# Side-chain replacements in a nanobody against a PTS EIIA protein

The target is a PTS EIIA type-2 domain-containing protein from Gammaproteobacteria.

Target sequence: MSDPTELGLHHFQALCGEALLSKKRIFERAAEVMGIALDLQSEPIYRALLAREKLGSTAIGEGVAIPHCRINHLSEAAGCLVSLKEPIDYGSTDGSEVDIIFVLLVPEQATQDHLNLLAGLARVFSESETRAKVRSANSAGQLTNLFITGAAP

Starting nanobody, numbered sequentially along its chain: EVQLVESGGRLVRTGGSLRLSCAASGFTSSILLMGWFRQAPGKEREVVAAIVLKIDYTWHADSVKGRFTISRDNAKNTVYLQMNSLKPEDTAVYYCAAITKSSVGRGKYNYWGQGTQVTVSS

In silico complex, binder last:
């Protein structure tokens, strides 16, 4: 239940130790990476993330944020984990800066399964062990292994 | 354990508005997602709206989109359903429900309120 690989994400990207200094830069970078990976235009992704954040901060405390949005032409949920070299001011309700950002894109026709995925992400990142593993990672590969079953039998 | 208590259901006229409340108590820190369901006579219970509490992600069923809005009080463990432009088809018992840490991977709401009756007259 608290194992991130049990979230069932099939599309996942990771950026480790990024020197990004604002929400805008983070969303821009994540949209670029995810757009390439999903064969989608990055600008609609970026605009949707900004629009969602304007409704209220997606920070959940303990240095973590989960920005998210609905995207046209997406068939499955997709994630992008960004760890920052330096934490930034993100508007977190516990007063902490943010250094862990999990961007989640959901299909336009969101279902209860997508709500469960978002709730599961919030749960996974509420675990101090998960945050420690992210903060100690030295590569995108190490971050990916937290969320994608990396062992190929 | 978690306890959920709905309030606010009553008789209203077509086109009217009504606000339902759901107060959560007990181990409320374990609640990850809350939803509103309704069950009309002779019909199956259906989800109407839901909210992921940590991030305020909201969802509304197509049948109520633009008319109903789920929300919560930041300072309280209370979730609301604002119902506008009510129609006779909205007549139902409305239930508040929650998914906790122990059930989030199963997609099953494991705590339910007793329900509150909403009746929309012509």
């Amino acid at each position: 239940m608290s194992d991130p690989t049990e979230l069932g994400l099939h599309h996942f990207q990771a950026l480790c130790g990024e020197a990004l200094l604002s929400k805008k830069r983070i969303f821009e970078r994540a949209a670029e990476v995810m757009g390439i990976a999903l064969d989608l235009q990055s600008e609609p992704i970026y605009r949707a993330l900004l629009a969602r954040e304007k409704l209220g901060s997606t920070a959940i405390g303990e240095g973590v944020a989960i920005p998210h949005c609905r995207i046209n032409h997406l068939s499955e949920a997709a994630g992008c984990l960004v760890s920052l070299k330096e934490p930034i001011d993100y508007g977190s309700t516990d007063g902490s800066e943010v250094d862990i950002i999990f961007v989640l894109l959901v299909p336009e026709q969101a279902t209860q399964d997508h709500l469960n995925l978002l709730a599961g992400l919030a749960r996974v990142f509420s675990e101090s062990e998960t945050r420690a593993k992210v903060r100690s990672a030295n590569s995108a590969g190490q971050l990916t292994n937290l969320f994608i079953t990396g062992a190929a039998p | 354990e978690v306890q959920l208590v709905e309030s606010g259901g009553r008789l209203v006229r077509t086109g009217g508005s009504l606000r339902l409340s759901c107060a959560a108590s007990g181990f409320t820190s374990s609640i990850l997602l809350m939803g509103w369901f309704r069950q009309a006579p002779g019909k199956e219970r259906e989800v109407v709206a839901a909210i992921v509490l940590k991030i305020d992600y909201t969802w509304h069923a197509d049948s109520v989109k633009g008319r109903f809005t789920i929300s919560r009080d930041n300072a309280k463990n209370t979730v609301y359903l604002q119902m506008n432009s009510l129609k006779p088809e909205d007549t139902a018992v409305y239930y508040c429900a929650a998914i906790t840490k122990s059930s989030v991977g199963r997609g099953k709401y494991n705590y339910w309120g007793q329900g509150t009756q909403v009746t929309v007259s012509s």

Every binding outcome here rests on an assessment of predicted structures, so both are computed rather than measured.

## Candidate 1: Leu33→Lys and Val52→Leu

The starting nanobody is the first template, the design against which a candidate is judged. Its Leu33 (CDR1) and Val52 (CDR2) both touch Leu115 and Ala119 on a target helix, and Val52 also reaches target Leu118.

Together, Leu33→Lys and Val52→Leu are expected to lower affinity sharply. No reliable binding pose emerges. Burying a charge or crowding the helix could each be responsible.

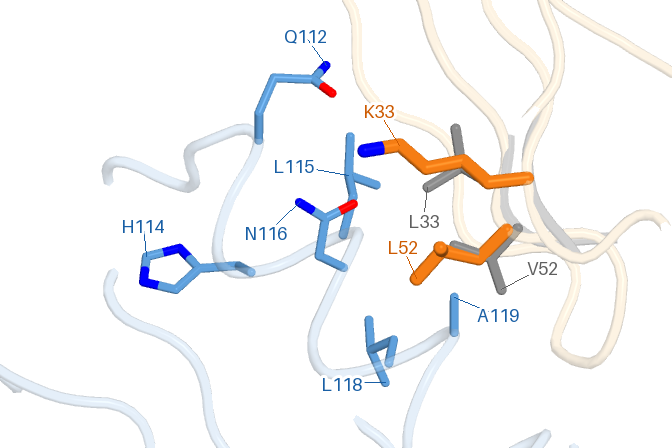
Leu33→Lys and Val52→Leu are overlaid on the template's pose, with old side chains gray, new ones orange, and target residues, including Leu115, Leu118 and Ala119, blue. These views use one predicted model apiece and draw its polar contacts as dashes; the description keeps to bonds found in a majority of the models.

## Candidate 2: Tyr57→Asp

Tyr57 in CDR2 lies against target His68, Leu115 and Leu118 and hydrogen-bonds to Arg70. Once Tyr57→Asp is made, the predicted interaction is strengthened, and this candidate becomes the template.

The pose shifts. Asp57 forms a salt bridge with target Arg52, hydrogen-bonds to His68 and still touches Leu118. A carboxylate probably suits this basic patch well enough to outweigh the lost contacts, including a hydrogen bond from binder Trp59 to the backbone of target Ala110.

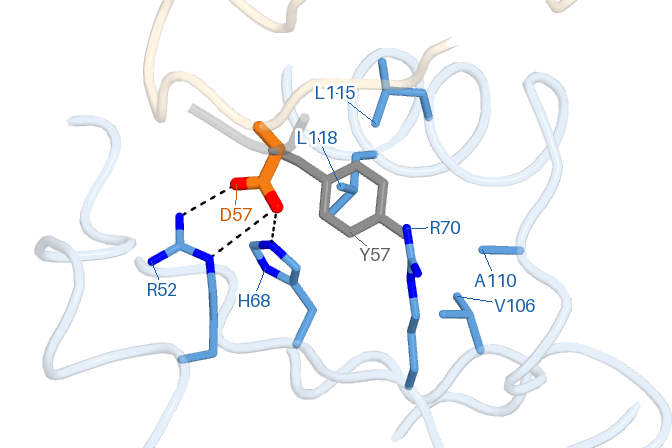
Tyr57→Asp is shown with target Arg52, His68, Arg70, Leu115 and Leu118.

## Candidate 3: Ile55→Phe and Gly105→Phe

Ile55 in CDR2 contacts target Thr58 and Leu118 and makes a backbone hydrogen bond to Arg52. Gly105 in CDR3 only grazes target Arg123. With Ile55→Phe and Gly105→Phe, modelled recognition of the target is better, and both replacements are carried forward.

Phe55 keeps the old contacts and adds target Ile60, Ile66, His68 and Ala122. Phe105 reaches target Ser2, Glu6, Leu7, Gly120 and Val124. Each ring appears to bury additional nonpolar surface, though their contributions cannot be separated here.

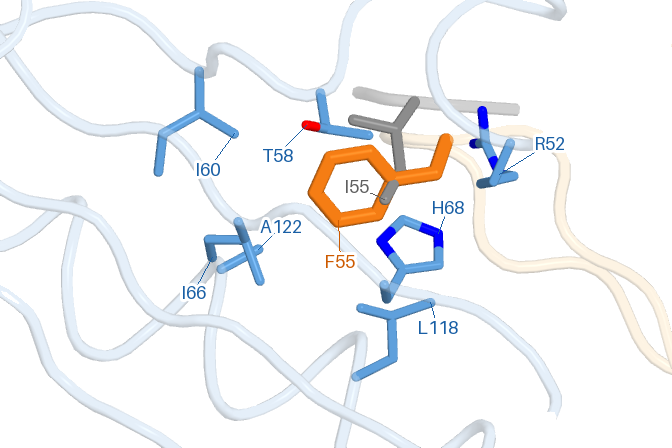
Ile55→Phe is shown among target Thr58, Ile60, Ile66, His68, Leu118 and Ala122.

## Candidate 4: Phe55→Glu and Phe105→Asn

Binder Phe55 fills the pocket around target Ile60 and Ile66, while Phe105 covers the patch around target Leu7. The computed binding call for Phe55→Glu with Phe105→Asn is a large loss.

The binder cannot be placed with confidence. Charged and polar groups are costly to strip of water, which plausibly makes them poor substitutes on these largely hydrophobic surfaces.

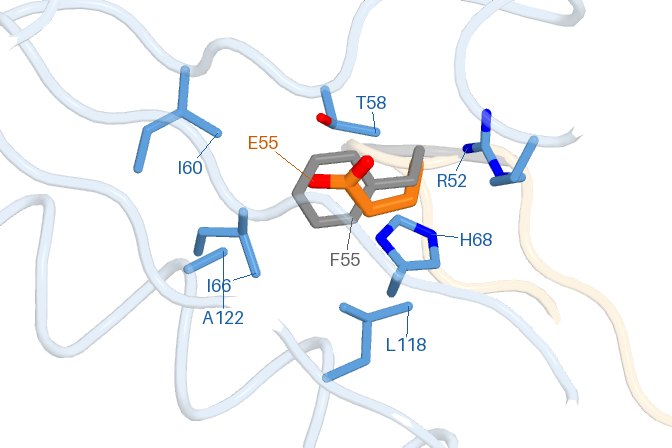
Phe55→Glu is overlaid on the template's pose near target Ile60, Ile66 and Leu118.

## Candidate 5: Leu33→Ile and Asp56→Gly

Binder Leu33 now touches only target Leu115, and Asp56 in CDR2 has no consistent partner. Following Leu33→Ile and Asp56→Gly, predicted affinity increases relative to the template, and both replacements are kept.

Ile33 contacts target Leu115, Asn116 and Ala119, while binder Leu32 moves from target Arg123 to Ala119. The β-branched isoleucine may fit the helix better. Gly56 makes no lasting contact but could relax the loop, so the credit remains unassigned.

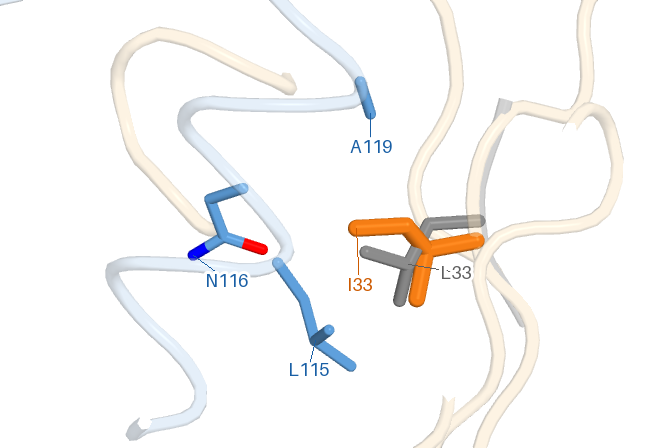
Leu33→Ile is shown beside target Leu115, Asn116 and Ala119.

## Candidate 6: Phe55→Leu

The ring of binder Phe55 touches target Thr58, Ile60, Ile66, His68, Leu118 and Ala122. Phe55→Leu is expected to lower affinity, so the template stands.

Leucine keeps the backbone hydrogen bond but loses target Ile66, His68 and Ala122. This single replacement suggests that the pocket rewards size and shape as well as hydrophobicity.

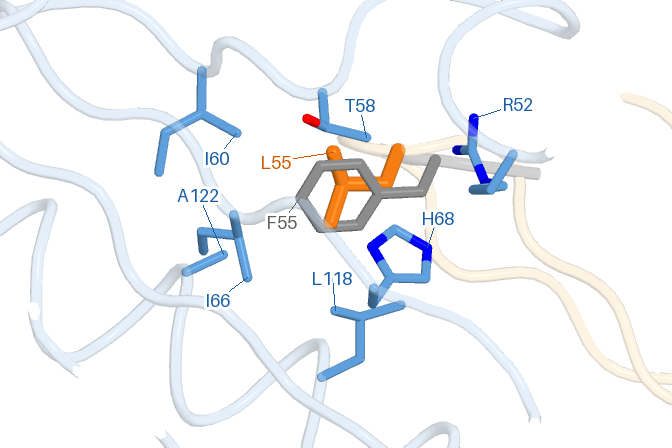
Phe55→Leu is shown with target Ile60, Ile66, His68 and Ala122.

## Candidate 7: Val52→Ile

Binder Val52 rests on target Leu115 and Ala119. Once Val52→Ile is made, the modelled interaction is undermined.

Ile52 trades target Ala119 for Leu118, and binder Asp57 loses its own contact with that leucine. The space seems tight enough that one extra carbon disturbs neighbouring side chains.

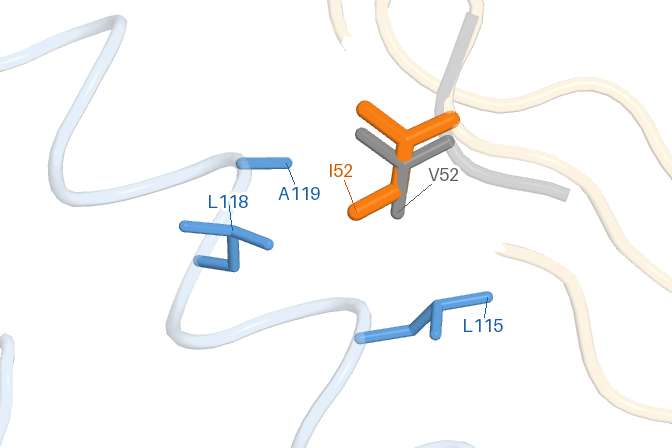
Val52→Ile is shown against target Leu115, Leu118 and Ala119.

## Candidate 8: Val104→Tyr and Gly107→Thr

In CDR3, Val104 sits on target Ala119 and Gly120, and Gly107 brushes target Asn116. In the variant with Val104→Tyr and Gly107→Thr, predicted recognition is much poorer.

Thr107 meets target Asn116, but Tyr104 finds no stable partner, and binder Leu32, Ile33 and Asp57 all lose contacts. Added bulk at either position may hold the binder away from the helix.

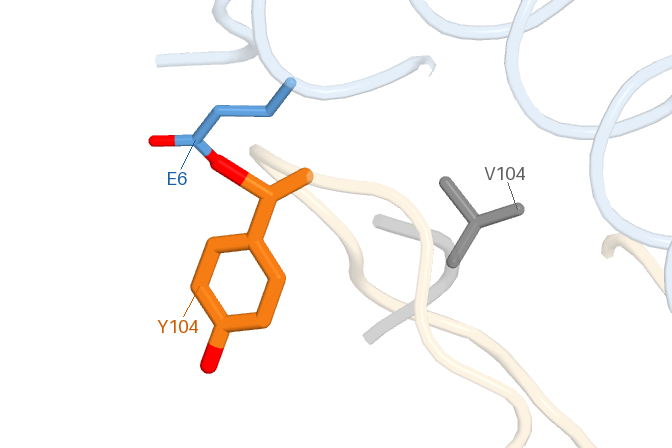
Val104→Tyr is shown near target Glu6, with the template overlaid on the new pose.

## Candidate 9: Phe55→Ser and Trp59→Arg

Binder Phe55 occupies its pocket, and Trp59, also in CDR2, covers target Thr111, Gln112 and Leu115. Combining Phe55→Ser with Trp59→Arg makes predicted binding far weaker.

There is no dependable pose to inspect, but removing two large aromatic surfaces at once is a likely cause.

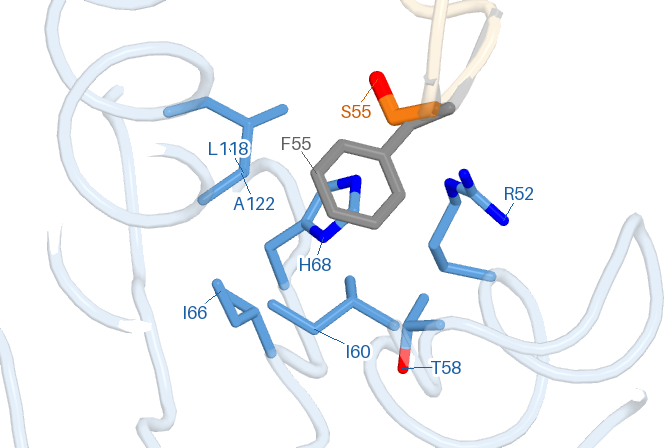
Phe55→Ser is overlaid on the template's pose among target Ile60, Ile66 and His68.

## Candidate 10: Phe55→Val and Ile99→Ala

Binder Phe55 spans the pocket from target Ile60 to Leu118, whereas Ile99 in CDR3 only skims target Asn116. The computed call for Phe55→Val with Ile99→Ala is a large loss.

Val55 retains only the backbone hydrogen bond to target Arg52, and binder Leu32 and Ile33 lose helix contacts. Valine is probably too short for the pocket, although Ile99 may also help support the loops.

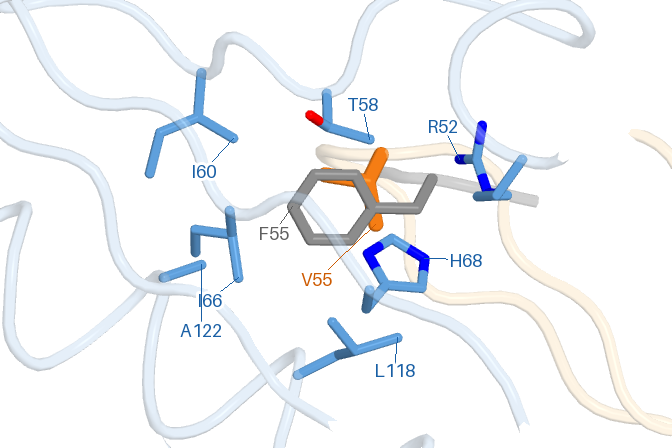
Phe55→Val is shown with target Arg52, Ile60, Ile66 and Leu118.

## Candidate 11: Lys54→Gly and Phe105→His

In the current template, Lys54 of CDR2 touches target Ile60, and Phe105 lies on target Leu7, Arg123 and Val124. Following Lys54→Gly and Phe105→His, predicted affinity decreases.

Gly54 has no persistent contact, and His105 merely grazes target Glu6. The smaller, more polar ring seems less suited to this patch, but losing the lysine's packing may contribute too.

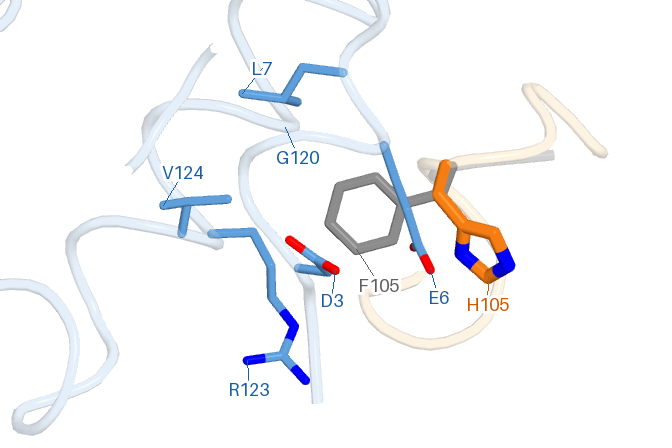
Phe105→His is shown with target Glu6, Leu7, Arg123 and Val124.

## Candidate 12: Trp59→Pro

Binder Trp59 lies across target Thr111, Gln112 and Leu115. Trp59→Pro is expected to lower affinity greatly.

Pro59 reaches only Leu115, and the adjacent binder Thr58 loses its backbone hydrogen bond to target Arg70. Both the missing indole surface and proline's constraint on the backbone probably matter.

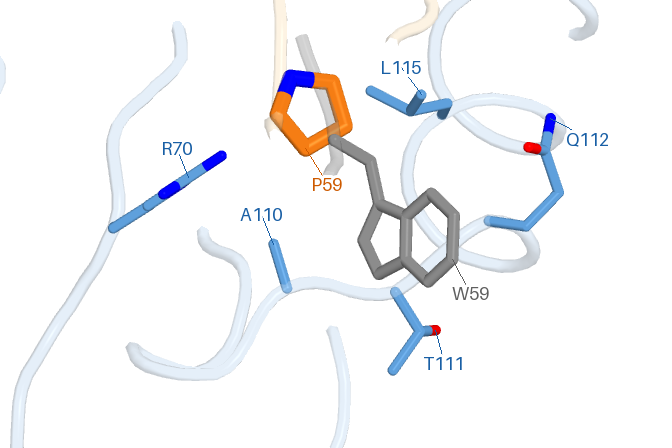
Trp59→Pro is shown with target Arg70, Thr111, Gln112 and Leu115.

## Candidate 13: Leu32→Tyr and Phe55→Ser

Leu32 in CDR1 touches target Ala119, and binder Phe55 sits in its pocket. Once Leu32→Tyr and Phe55→Ser are made, the predicted interaction is severely undermined.

As with the earlier Ser55 candidate, no trustworthy pose results. An emptied pocket would explain both cases, though neither tests serine alone.

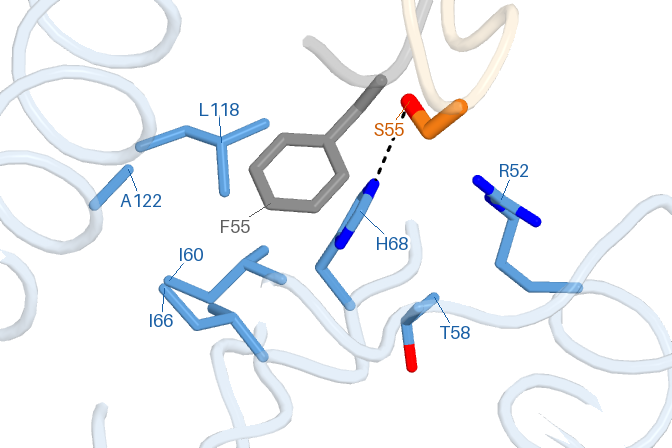
Phe55→Ser is shown with target Ile60, Ile66, His68 and Leu118.

## Candidate 14: Phe55→Tyr and Trp59→Asn

Binder Phe55 reaches target Ile66 and Ala122 within the pocket, while Trp59 covers target Thr111, Gln112 and Leu115. In the variant with Phe55→Tyr and Trp59→Asn, modelled recognition is much poorer.

Tyr55 hydrogen-bonds to the backbone of target Thr58 but loses Ile66, Ala122 and the bond to Arg52. Asn59 keeps only target Leu115. The hydroxyl may displace the ring, yet the loss of tryptophan could account for much of the decline.

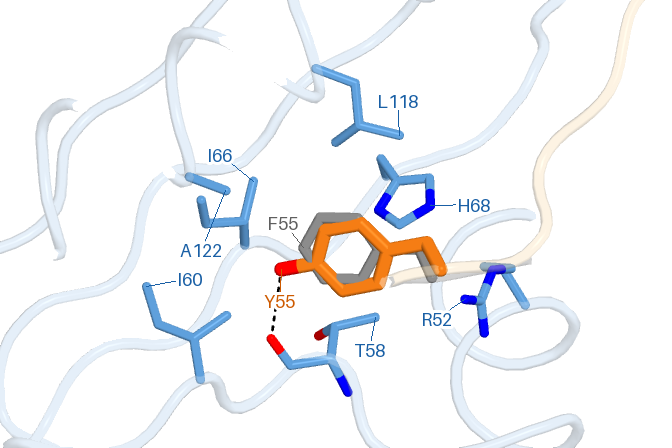
Phe55→Tyr is shown with target Arg52, Thr58, Ile66 and Ala122.

## Candidate 15: Ser30→Asn and Lys101→Glu

Ser30 in CDR1 has no regular target contact. Lys101 in CDR3 lies along target Arg123 and makes a backbone hydrogen bond to it. Ser30→Asn with Lys101→Glu makes predicted binding essentially no different, and the template is retained.

Asn30 remains unengaged, while Glu101 gains a salt bridge to target Arg123 and loses the backbone bond. The exchange may be roughly even, so a new charge pair need not bring a net benefit.

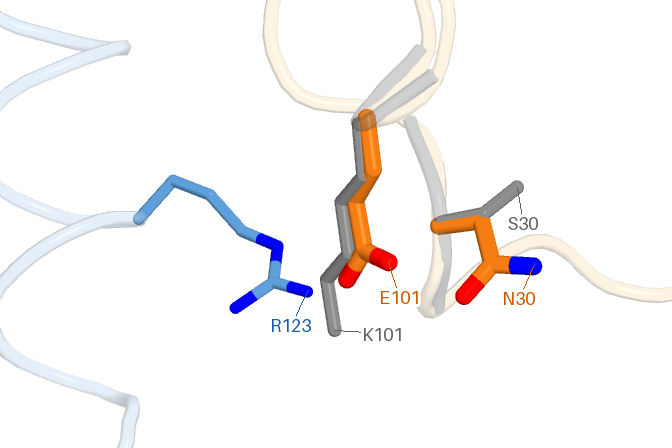
Lys101→Glu and Ser30→Asn are shown with target Arg123.

## Candidate 16: Phe55→Leu and Asp57→Thr

Binder Phe55 fills the pocket, and Asp57 bonds with target Arg52 and His68. The computed call for Phe55→Leu with Asp57→Thr is a loss.

Leu55 misses target Ile66 and Ala122. Thr57 keeps the hydrogen bond to target His68 and adds Leu115 but cannot form the salt bridge. Since Phe55→Leu alone is also unfavourable, threonine's share is uncertain.

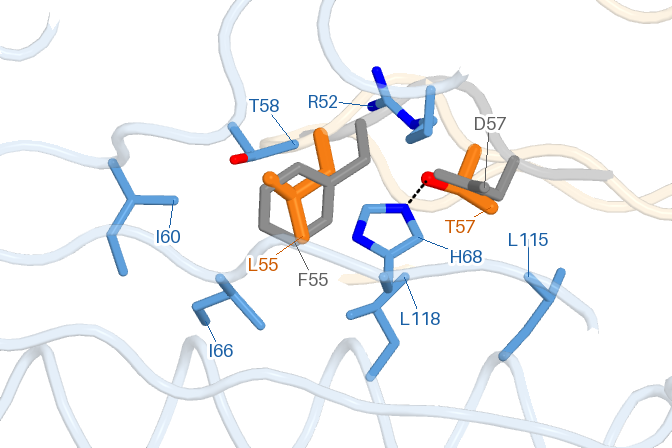
Phe55→Leu and Asp57→Thr are shown with target Arg52, Ile66, His68 and Leu115.

## The best design and what the target favours

Candidate 5 ranks best overall, with predicted binding far better than that of the starting nanobody. It carries Leu33→Ile, Ile55→Phe, Asp56→Gly, Tyr57→Asp and Gly105→Phe, and its interface is modelled with confidence.

Final sequence: EVQLVESGGRLVRTGGSLRLSCAASGFTSSILIMGWFRQAPGKEREVVAAIVLKFGDTWHADSVKGRFTISRDNAKNTVYLQMNSLKPEDTAVYYCAAITKSSVFRGKYNYWGQGTQVTVSS

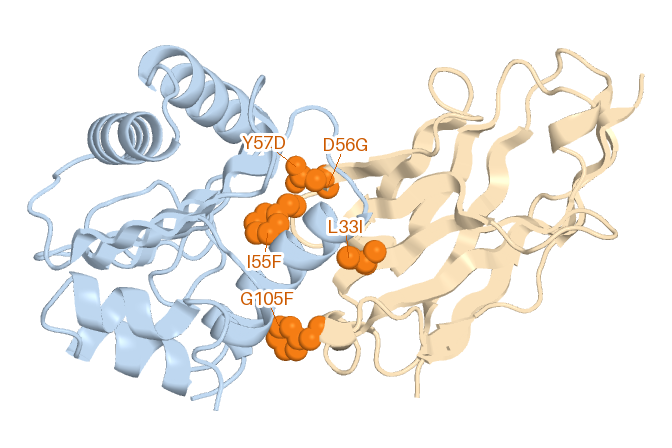
The whole complex shows the target in pale blue and the binder in pale orange, with side chains that differ from the start as orange spheres.

The predictions favour a binder built around three aromatic side chains. Phe55 fills the target pocket lined by Ile60, Ile66, His68, Leu118 and Ala122. Trp59 covers target Thr111, Gln112 and Leu115, and Phe105 lies on target Leu7, Arg123 and Val124, although the evidence for position 105 comes only from paired replacements.

Between these rings, the models prefer compact, branched side chains (binder Ile33, Val52 and Val104) against the target helix from Leu115 to Gly120. They also favour a short acidic residue at binder position 57, facing target Arg52 and His68, while binder position 101 appears to accept either lysine or glutamate. They argue against smaller or more polar substitutes for the aromatic residues, proline at 59 and extra bulk at 52. With less certainty, they also disfavour a charge at binder position 33 and larger side chains at 104 and 107.